Side-chain swaps in a nanobody against migration and invasion enhancer 1

The starting design was a 123-residue nanobody that sat against a helix of migration and invasion enhancer 1 from Nematocera. All structures and outcomes described here were computed, not measured. Residues are numbered sequentially along each chain, without an antibody numbering scheme.

Target: MSQREELNQKPHVDIEYCNVCNSKPQCLELAGLIREQIPEAEVVCRTGRRGSFEVQINDTLVHSKLSSLAFPRYEEVVQNVRNARDGLPVNKVTEQPITDCVVQ

Starting design: EVQVVESGGGLVQPGGSLRLSCAASGFTGGISYNLIAWYRQAPGNQHERVAIIDDDGDAFYPDSVKGRFTISRDNAKNTGYLQMNSLKSEDTAVYYCARIVEDEETREVDIYWGQGTQVTVSS

Co-folded model of the target and the binder:
């Protein structure tokens, strides 16, 4: 029972986004979806490098737009935040397809 | 309490038009950002965002609806709109309005959903 107390901590999610790319709406959308499913999560949207959309969960980078040139699949980010809450490993997120899911 | 209420759904023939409305009320704190987004879900499909508009009035659409759908907002009435033109059978879905807000004091971001309004495009 007590062996799992450390594993139910509040996830911290840091999202670096590109302000000049007008990516704040994407960050706020993702933050809202995370908080809906994991109300205890702390989610921070901050401006950063040009072209960025870099998602870290508890200091683990799970998505990099600078590397992948794509936004993450939001449902996979949410699942990773849930995993972090539950003390499970977080993993790299797959990219959004270029098709109808890329709304910019 | 925060309330988000959609209206304007219905049955329409292909090529027709509908205008959805999204009225919100009950926000009690200061809000630094207030986004209005429309999503749709057909049976067996995942949610698809079809429009989002920021506080400055900048709107974004996926290719599937670009040129046919227009999102707008009237901040004085705390109401968003989705004008849907040239409707196709593929547009049949339940449409949900979402308000994505950032609290001015805490910087926390929350999303508030409406109940959904059915849009049916039937030939």
């Amino acid at each position: 029972m007590s062996q799992r107390e450390e594993l139910n901590q509040k996830p911290h999610v840091d999202i670096e986004y590109c302000n000049v790319c007008n990516s704040k709406p994407q960050c706020l959308e993702l933050a809202g979806l995370i908080r809906e499913q994991i109300p205890e999560a702390e989610v921070v949207c901050r401006t950063g490098r040009r072209g960025s959309f870099e998602v870290q969960i508890n200091d683990t980078l799970v998505h990099s737009k600078l590397s992948s040139l794509a936004f993450p699949r939001y449902e996979e980010v949410v699942q990773n935040v849930r995993n972090a809450r539950d003390g499970l490993p977080v993993n790299k997120v797959t990219e959004q397809p270029i098709t109808d899911c890329v709304v910019q | 309490e925060v309330q988000v209420v959609e209206s304007g759904g219905g049955l329409v023939q292909p090529g027709g038009s509908l205008r959805l409305s999204c009225a919100a009320s009950g926000f009690t704190g200061g809000i630094s950002y207030n986004l209005i987004a429309w999503y749709r879900q057909a049976p067996g499909n995942q949610h698809e965002r079809v429009a989002i508009i920021d506080d400055d009035g900048d709107a974004f659409y996926p290719d599937s609806v670009k040129g046919r759908f227009t999102i707008s907002r009237d901040n004085a009435k705390n109401t968003g709109y989705l004008q849907m033109n040239s409707l196709k059978s593929e547009d049949t879905a339940v449409y949900y309005c979402a308000r994505i807000v950032e609290d001015e004091e805490t910087r926390e971001v929350d999303i508030y959903w409406g109940q959904g309004t059915q849009v049916t495009v039937s030939s």

The binder's Leu35, Ile100 and Val109 gathered around target Leu28. Toward one end of the helix, binder Phe60 lay against target Asn22 and Pro25, and binder Tyr33 hydrogen-bonded to target Lys24. Toward the other, binder Ile111 covered target Gly32, while binder Glu108 and Asp110 formed salt bridges with target Arg35. The framework also took part, with Tyr39 and Arg49 engaging target Glu29 and Trp113 engaging target Glu36. Each variant was made from the running best, initially this design.

The first variant, D54I/I100R, ranked far lower and could not be placed reliably on the target. Asp54 in CDR2 had only grazed the surface, whereas Ile100 in CDR3 had rested on target Leu28 and Glu29. A long, charged arginine probably suited that snug site poorly, despite the nearby glutamate, although the swaps were not tested separately.

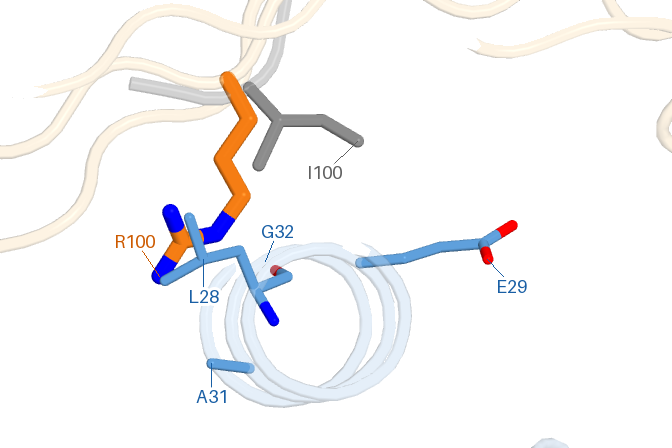
I100R beside target Leu28, Glu29 and Gly32, with the old side chain in gray, the new one in orange and target residues in blue. Here and below, any dashes link polar atoms that lie close in one sampled model; a bond that most other predictions lack is treated as absent in the text.

F60Y/V109E ranked far below the start, with no dependable pose. Tyrosine added only a hydroxyl to the CDR2 ring beside target Pro25. Glutamate, however, put a charge where the CDR3 valine had fitted against target Leu28, Ala31 and Gly32. Such a nonpolar patch offers little to replace the water around a carboxylate, making V109E the likelier cause.

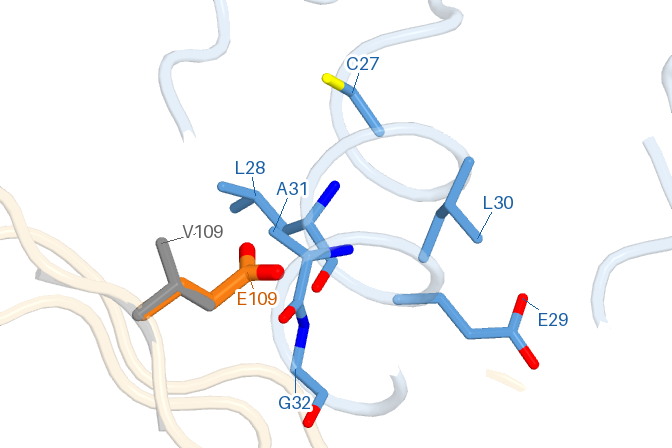
V109E beside target Leu28, Ala31 and Gly32.

With Y61L/D110Q, the design ranked lower. Binder position 61 made no lasting target contact as either residue. At position 110, neutral glutamine merely brushed target Arg35, where aspartate had formed a salt bridge. Losing that charge pair plausibly mattered, though other contacts also disappeared, including the hydrogen bond from binder Tyr33 to target Lys24.

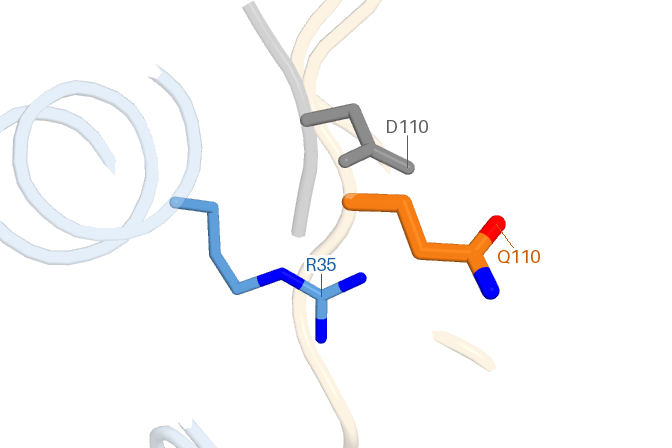
D110Q and target Arg35.

The neighboring CDR3 swaps E108H/V109M ranked far lower and left the binder's placement uncertain. Histidine removed a negative charge that had paired with target Arg35, and methionine replaced the compact valine beside target Ala31 with a longer, flexible chain. Either could have unsettled the loop.

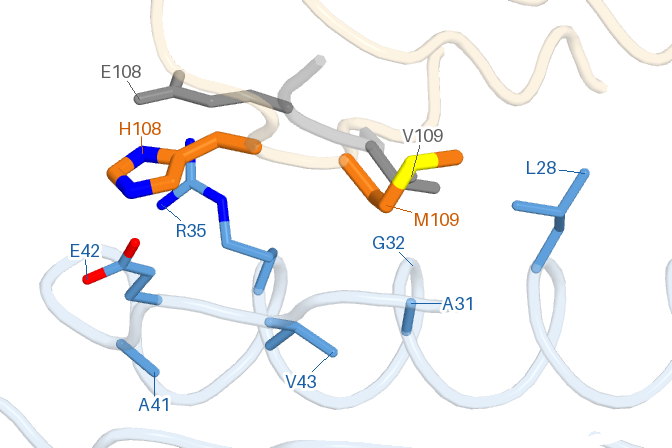
E108H and V109M near target Leu28, Ala31, Arg35 and Val43.

L35R/Y61W ranked far lower, and no trustworthy complex emerged. Leu35 in CDR1 had lain against target Pro25 and Leu28, neither of which can balance an arginine's charge. That mismatch seemed the simpler explanation, since binder Tyr61 had no steady contact, but a bulky tryptophan might also have disturbed the nanobody itself.

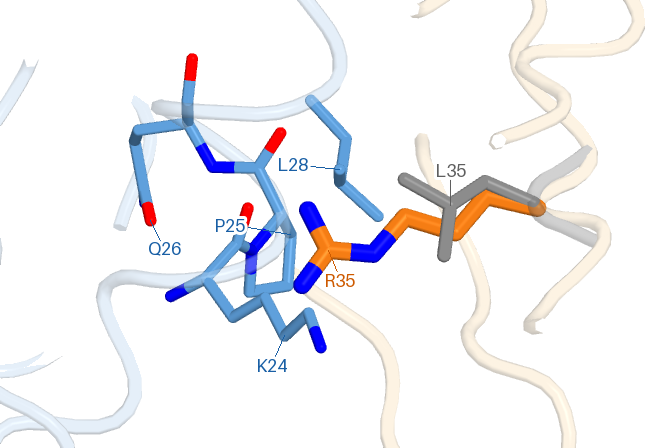
L35R beside target Lys24, Pro25 and Leu28.

The variant F60N/V109M ranked far below the start and had no convincing pose. Small, polar asparagine replaced the ring that had covered target Asn22 and Pro25, while methionine again lengthened the side chain facing target Leu28 and Ala31. Its recurrence cast suspicion on V109M without isolating it.

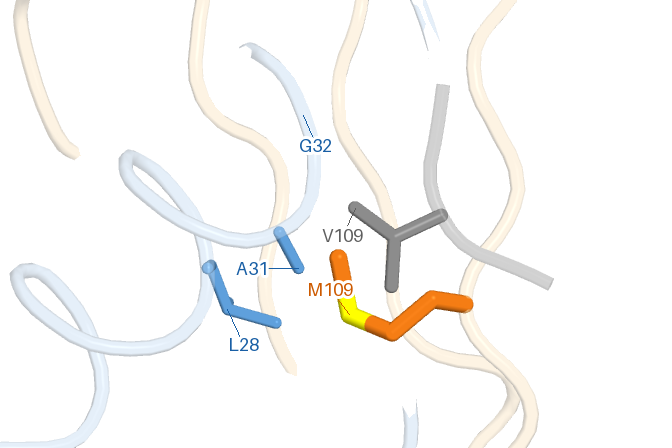
V109M against target Leu28, Ala31 and Gly32.

D54G/F60Y ranked about level with the start, which remained the running best. The binder shifted: Gly54 had no steady contact, Tyr60 only skimmed target Asn22, and Tyr33 lost its hydrogen bond to target Lys24. The original CDR2 contacts thus appeared dispensable, strengthening the case against V109E in the earlier pairing with F60Y.

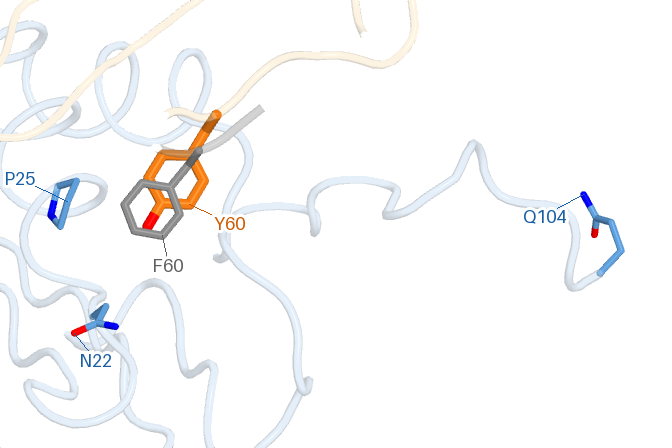
F60Y near target Asn22, Pro25 and Gln104.

Combining I100L/I111D sent the design far lower, without a reliable pose. Leucine kept the hydrophobic character of binder position 100 but changed its branching against target Leu28. Aspartate replaced an isoleucine that had covered target Gly32 and Glu36, so it may have both sacrificed packing and repelled the glutamate.

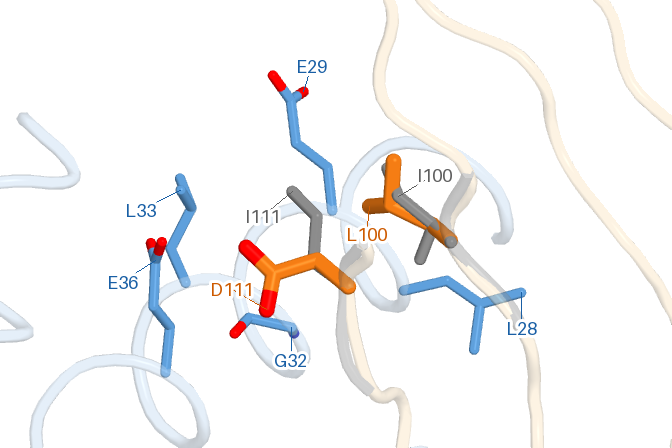
I100L and I111D along target Leu28, Glu29, Gly32 and Glu36.

L35A/F60L ranked lower than the start. In a shifted pose, binder Ala35 still touched target Leu28 but no longer reached Pro25, while binder Leu60 settled on target Pro25 and Gln26. Binder Asp55 gained a salt bridge to target Lys24, but the binder's Tyr33, Ile100 and Glu108 each gave up an interaction. Those losses apparently outweighed the gain.

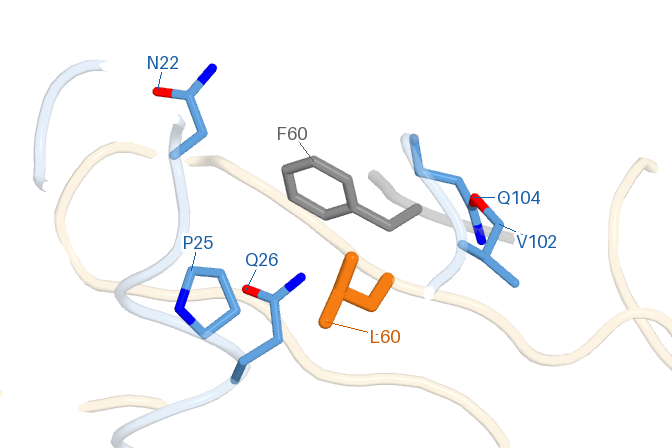
F60L near target Asn22, Pro25 and Gln26.

The pair I100V/I111K ranked far lower, and its position on the target was unresolved. Valine shortened the side chain that had met target Leu28 and Glu29. Lysine might in principle have paired with target Glu36, but it replaced branched hydrocarbon over target Gly32. The result suggested that at least one of these binder isoleucines mattered for its shape.

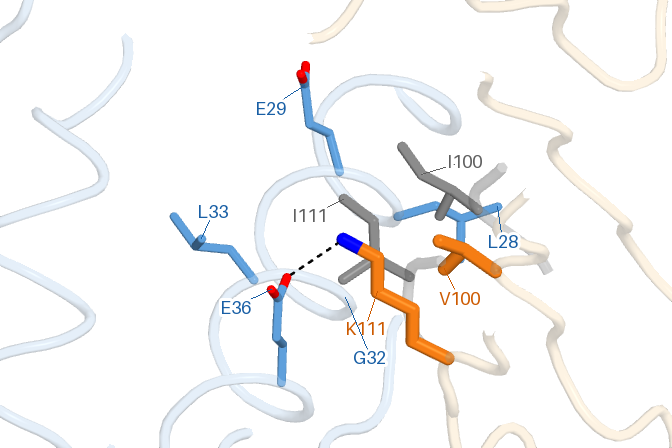
I100V and I111K beside target Leu28, Gly32 and Glu36.

D54Q/I111V also ranked far lower, with no secure placement. Binder position 54 lay at the rim and had accepted glycine, so the trimming of Ile111 was suspect: target Gly32 has no side chain, and covering it may require isoleucine's reach. Still, the contacts did not fully explain so large a drop.

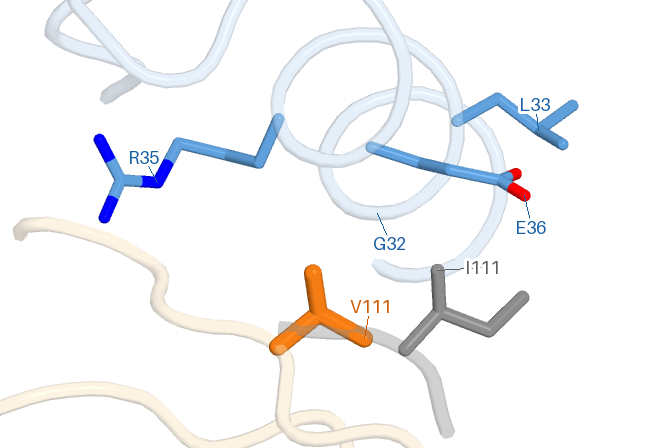
I111V near target Gly32, Leu33, Arg35 and Glu36.

The CDR2 variant D54N/D58E ranked lower. One swap removed a charge and the other extended an acidic side chain. Both aspartates had been at the fringe of the interface, and their replacements stayed there, with binder Asn54 grazing target Pro25 and binder Glu58 grazing target Asn22. The contacts offered no clear reason for the decline.

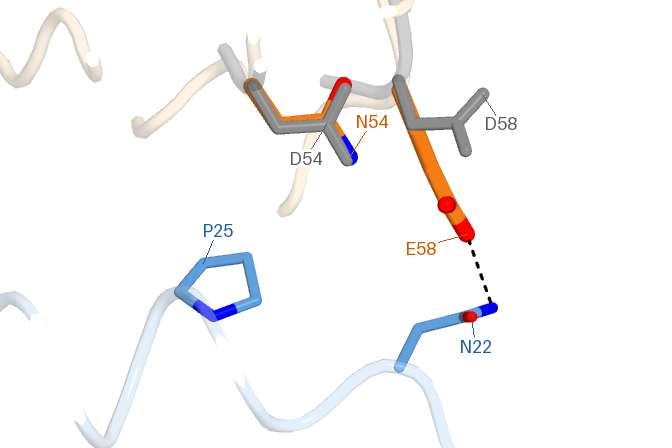
D54N and D58E near target Asn22 and Pro25.

D58N/F60L ranked higher and became the running best, so both swaps were carried forward. Binder position 58 lost its faint contact with target Asn22, and Leu60 only brushed target Gln26, where phenylalanine had covered Asn22 and Pro25. These sparser contacts did not explain the gain. Because F60L had ranked lower alongside L35A, the accompanying swap evidently mattered.

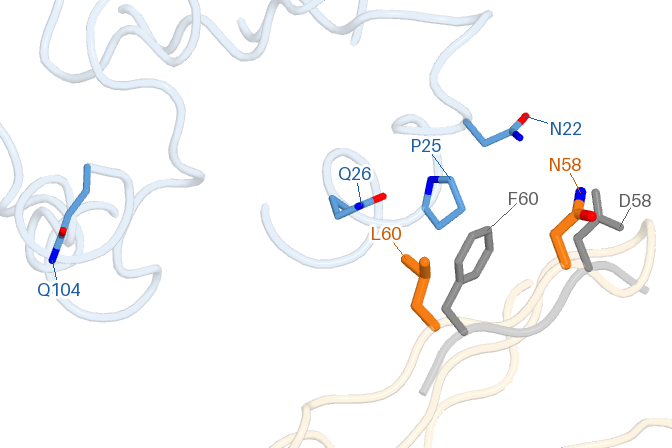
D58N and F60L near target Asn22, Pro25 and Gln26.

Added to that design, Y33H/E108L ranked higher and was kept. In CDR1, His33 preserved the tyrosine's packing against target Lys24 and Leu28 and made a hydrogen bond to Lys24 that the preceding design had lacked. In CDR3, Leu108 lay against target Arg35 in place of a salt bridge, as arginine's hydrocarbon stem permits. Binder Ile52 gained contact with target Pro25, while binder Glu102 lost a salt bridge to target Lys24. Neither swap could be credited alone, but an acid at position 108 was evidently unnecessary.

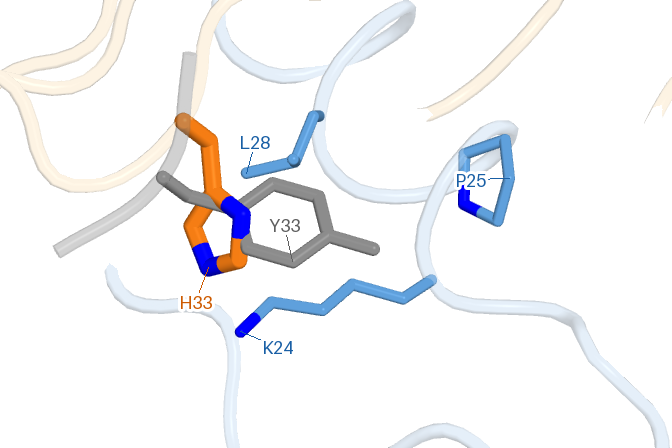
Y33H beside target Lys24, Pro25 and Leu28.

L35A/E102Q ranked higher again, and both swaps joined the running best. Glu102 in CDR3 had scarcely reached target Leu28, whereas Gln102 lay against target Cys45, on a strand, and hydrogen-bonded to its backbone. An amide can donate a hydrogen bond, which a charged carboxylate cannot. Binder Ala35 kept contact with target Leu28 and released Pro25.

The pose shifted as well. Binder His33 now hydrogen-bonded to target Tyr17 instead of Lys24, and binder Tyr39 and Ile100 lost interactions with target Glu29 as binder Arg49 packed against it. Both variants containing L35A had moved, with opposite outcomes, so alanine may have allowed a movement that paid off only with suitable partners, such as Gln102.

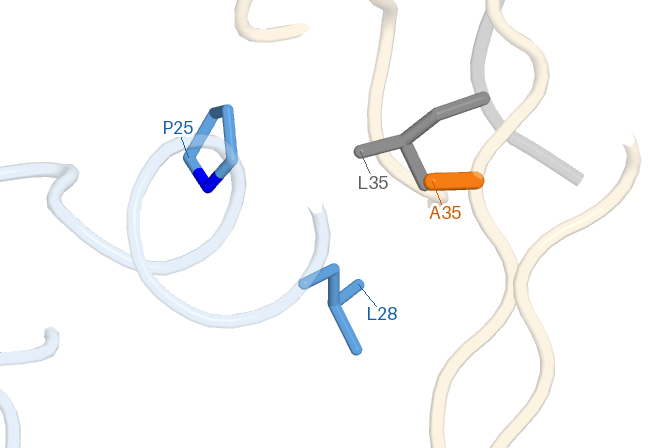
L35A beside target Pro25 and Leu28.

I52N/N58Y ranked far lower than this new running best. In CDR2, Ile52 had rested on target Glu29, and Asn58 had by now come to lie against target Asn22 and Pro25, hydrogen-bonding to the former. The variant adopted a different pose, with binder Asn52 on target Leu69 and binder Tyr58 on target Val20, Cys21 and Arg50. Lost hydrophobic packing, a ring too bulky for the asparagine's site, or both may have displaced it.

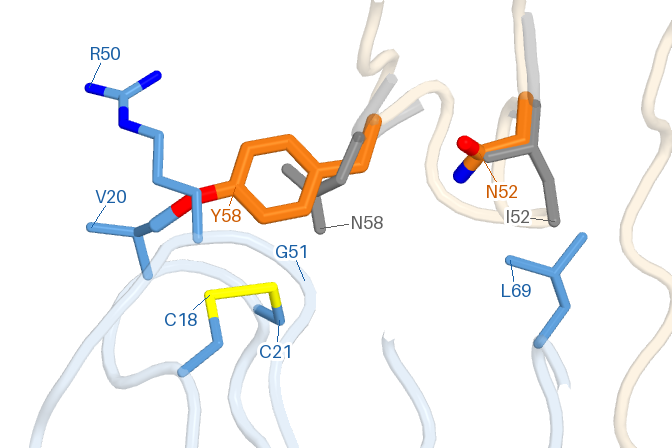
I52N and N58Y with target Val20, Cys21, Arg50 and Leu69.

With V109I/D110L, the design ranked far lower. Binder Ile109 retained the backbone hydrogen bond that valine made to target Val43 in the running best, but its packing moved from target Leu28 to Arg35. Binder Leu110 could not form the aspartate's salt bridge and hardly met Arg35. Binder Ile111 and Trp113 also lost interactions with target Glu36. As with D110Q, the missing charge was a plausible cause, though extra bulk at position 109 may have contributed.

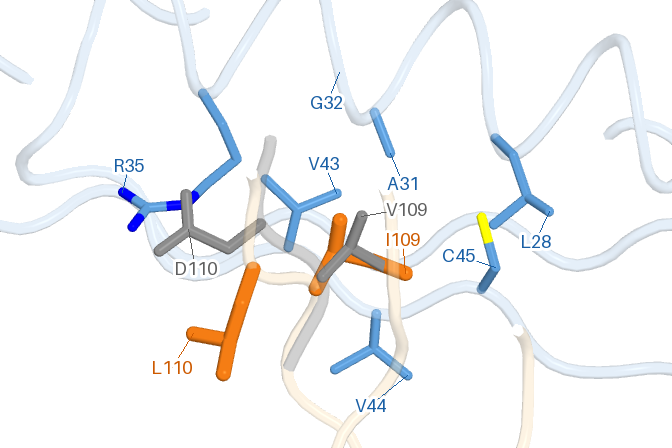
V109I and D110L among target Leu28, Ala31, Arg35 and Val43.

Q102I/R107V ranked far below the running best. Binder Ile102, whose side chain cannot hydrogen-bond, lay on target Leu28 instead of Cys45, and the short Val107 barely reached target Val44, where arginine had packed. Binder His33 returned from target Tyr17 to Lys24, and both it and binder Val109 lost contact with target Leu28. Together the swaps appeared to loosen the modelled hold on the target's strands.

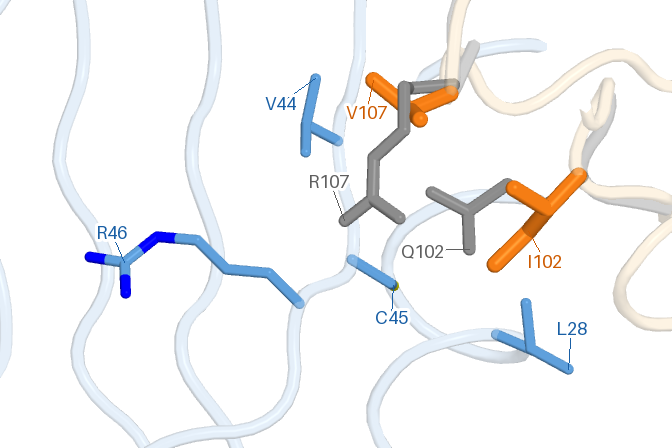
Q102I and R107V near target Leu28, Val44, Cys45 and Arg46.

The best design overall therefore carried Y33H/L35A/D58N/F60L/E102Q/E108L. It ranked far higher than the start, and its interface was predicted with confidence.

Final design: EVQVVESGGGLVQPGGSLRLSCAASGFTGGISHNAIAWYRQAPGNQHERVAIIDDDGNALYPDSVKGRFTISRDNAKNTGYLQMNSLKSEDTAVYYCARIVQDEETRLVDIYWGQGTQVTVSS

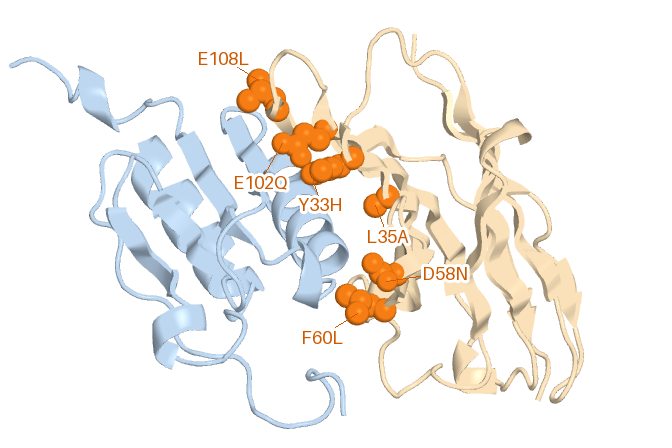
The whole final complex, with the target in pale blue, the binder in pale orange and the side chains that differ from the start as orange spheres.

Against this target, the predictions favored a closely fitted hydrophobic center: binder Ile100, Val109 and Ile111 over the helix face bearing target Leu28, Ala31 and Gly32. Around it they favored matched polar partners, with binder Asp110 at target Arg35, binder Arg49 at target Glu29, binder Asp55 and Asp56 at target Lys24, and binder Trp113 at target Glu36. The best design also reached the strands, where the binder's Gln102, His33 and Val109 backbone hydrogen-bonded to target Cys45, Tyr17 and Val43, respectively, and its Arg107 and Leu108 lay on target Val44 and Glu42. Binder Ala35, Asn58 and Leu60 suited the near end of the helix, around target Pro25 and Leu28, though their value seemed to depend on the surrounding swaps.

The predictions disfavored charged side chains at binder positions 35, 100, 109 and 111, even modest reshaping of the central isoleucines and valine, and loss of the acid at 110 or of the amides gained at 58 and 102. Because swaps always came in pairs, these preferences were inferences, and they pointed toward preserving the compact nonpolar center while adding hydrogen bonds at its edges.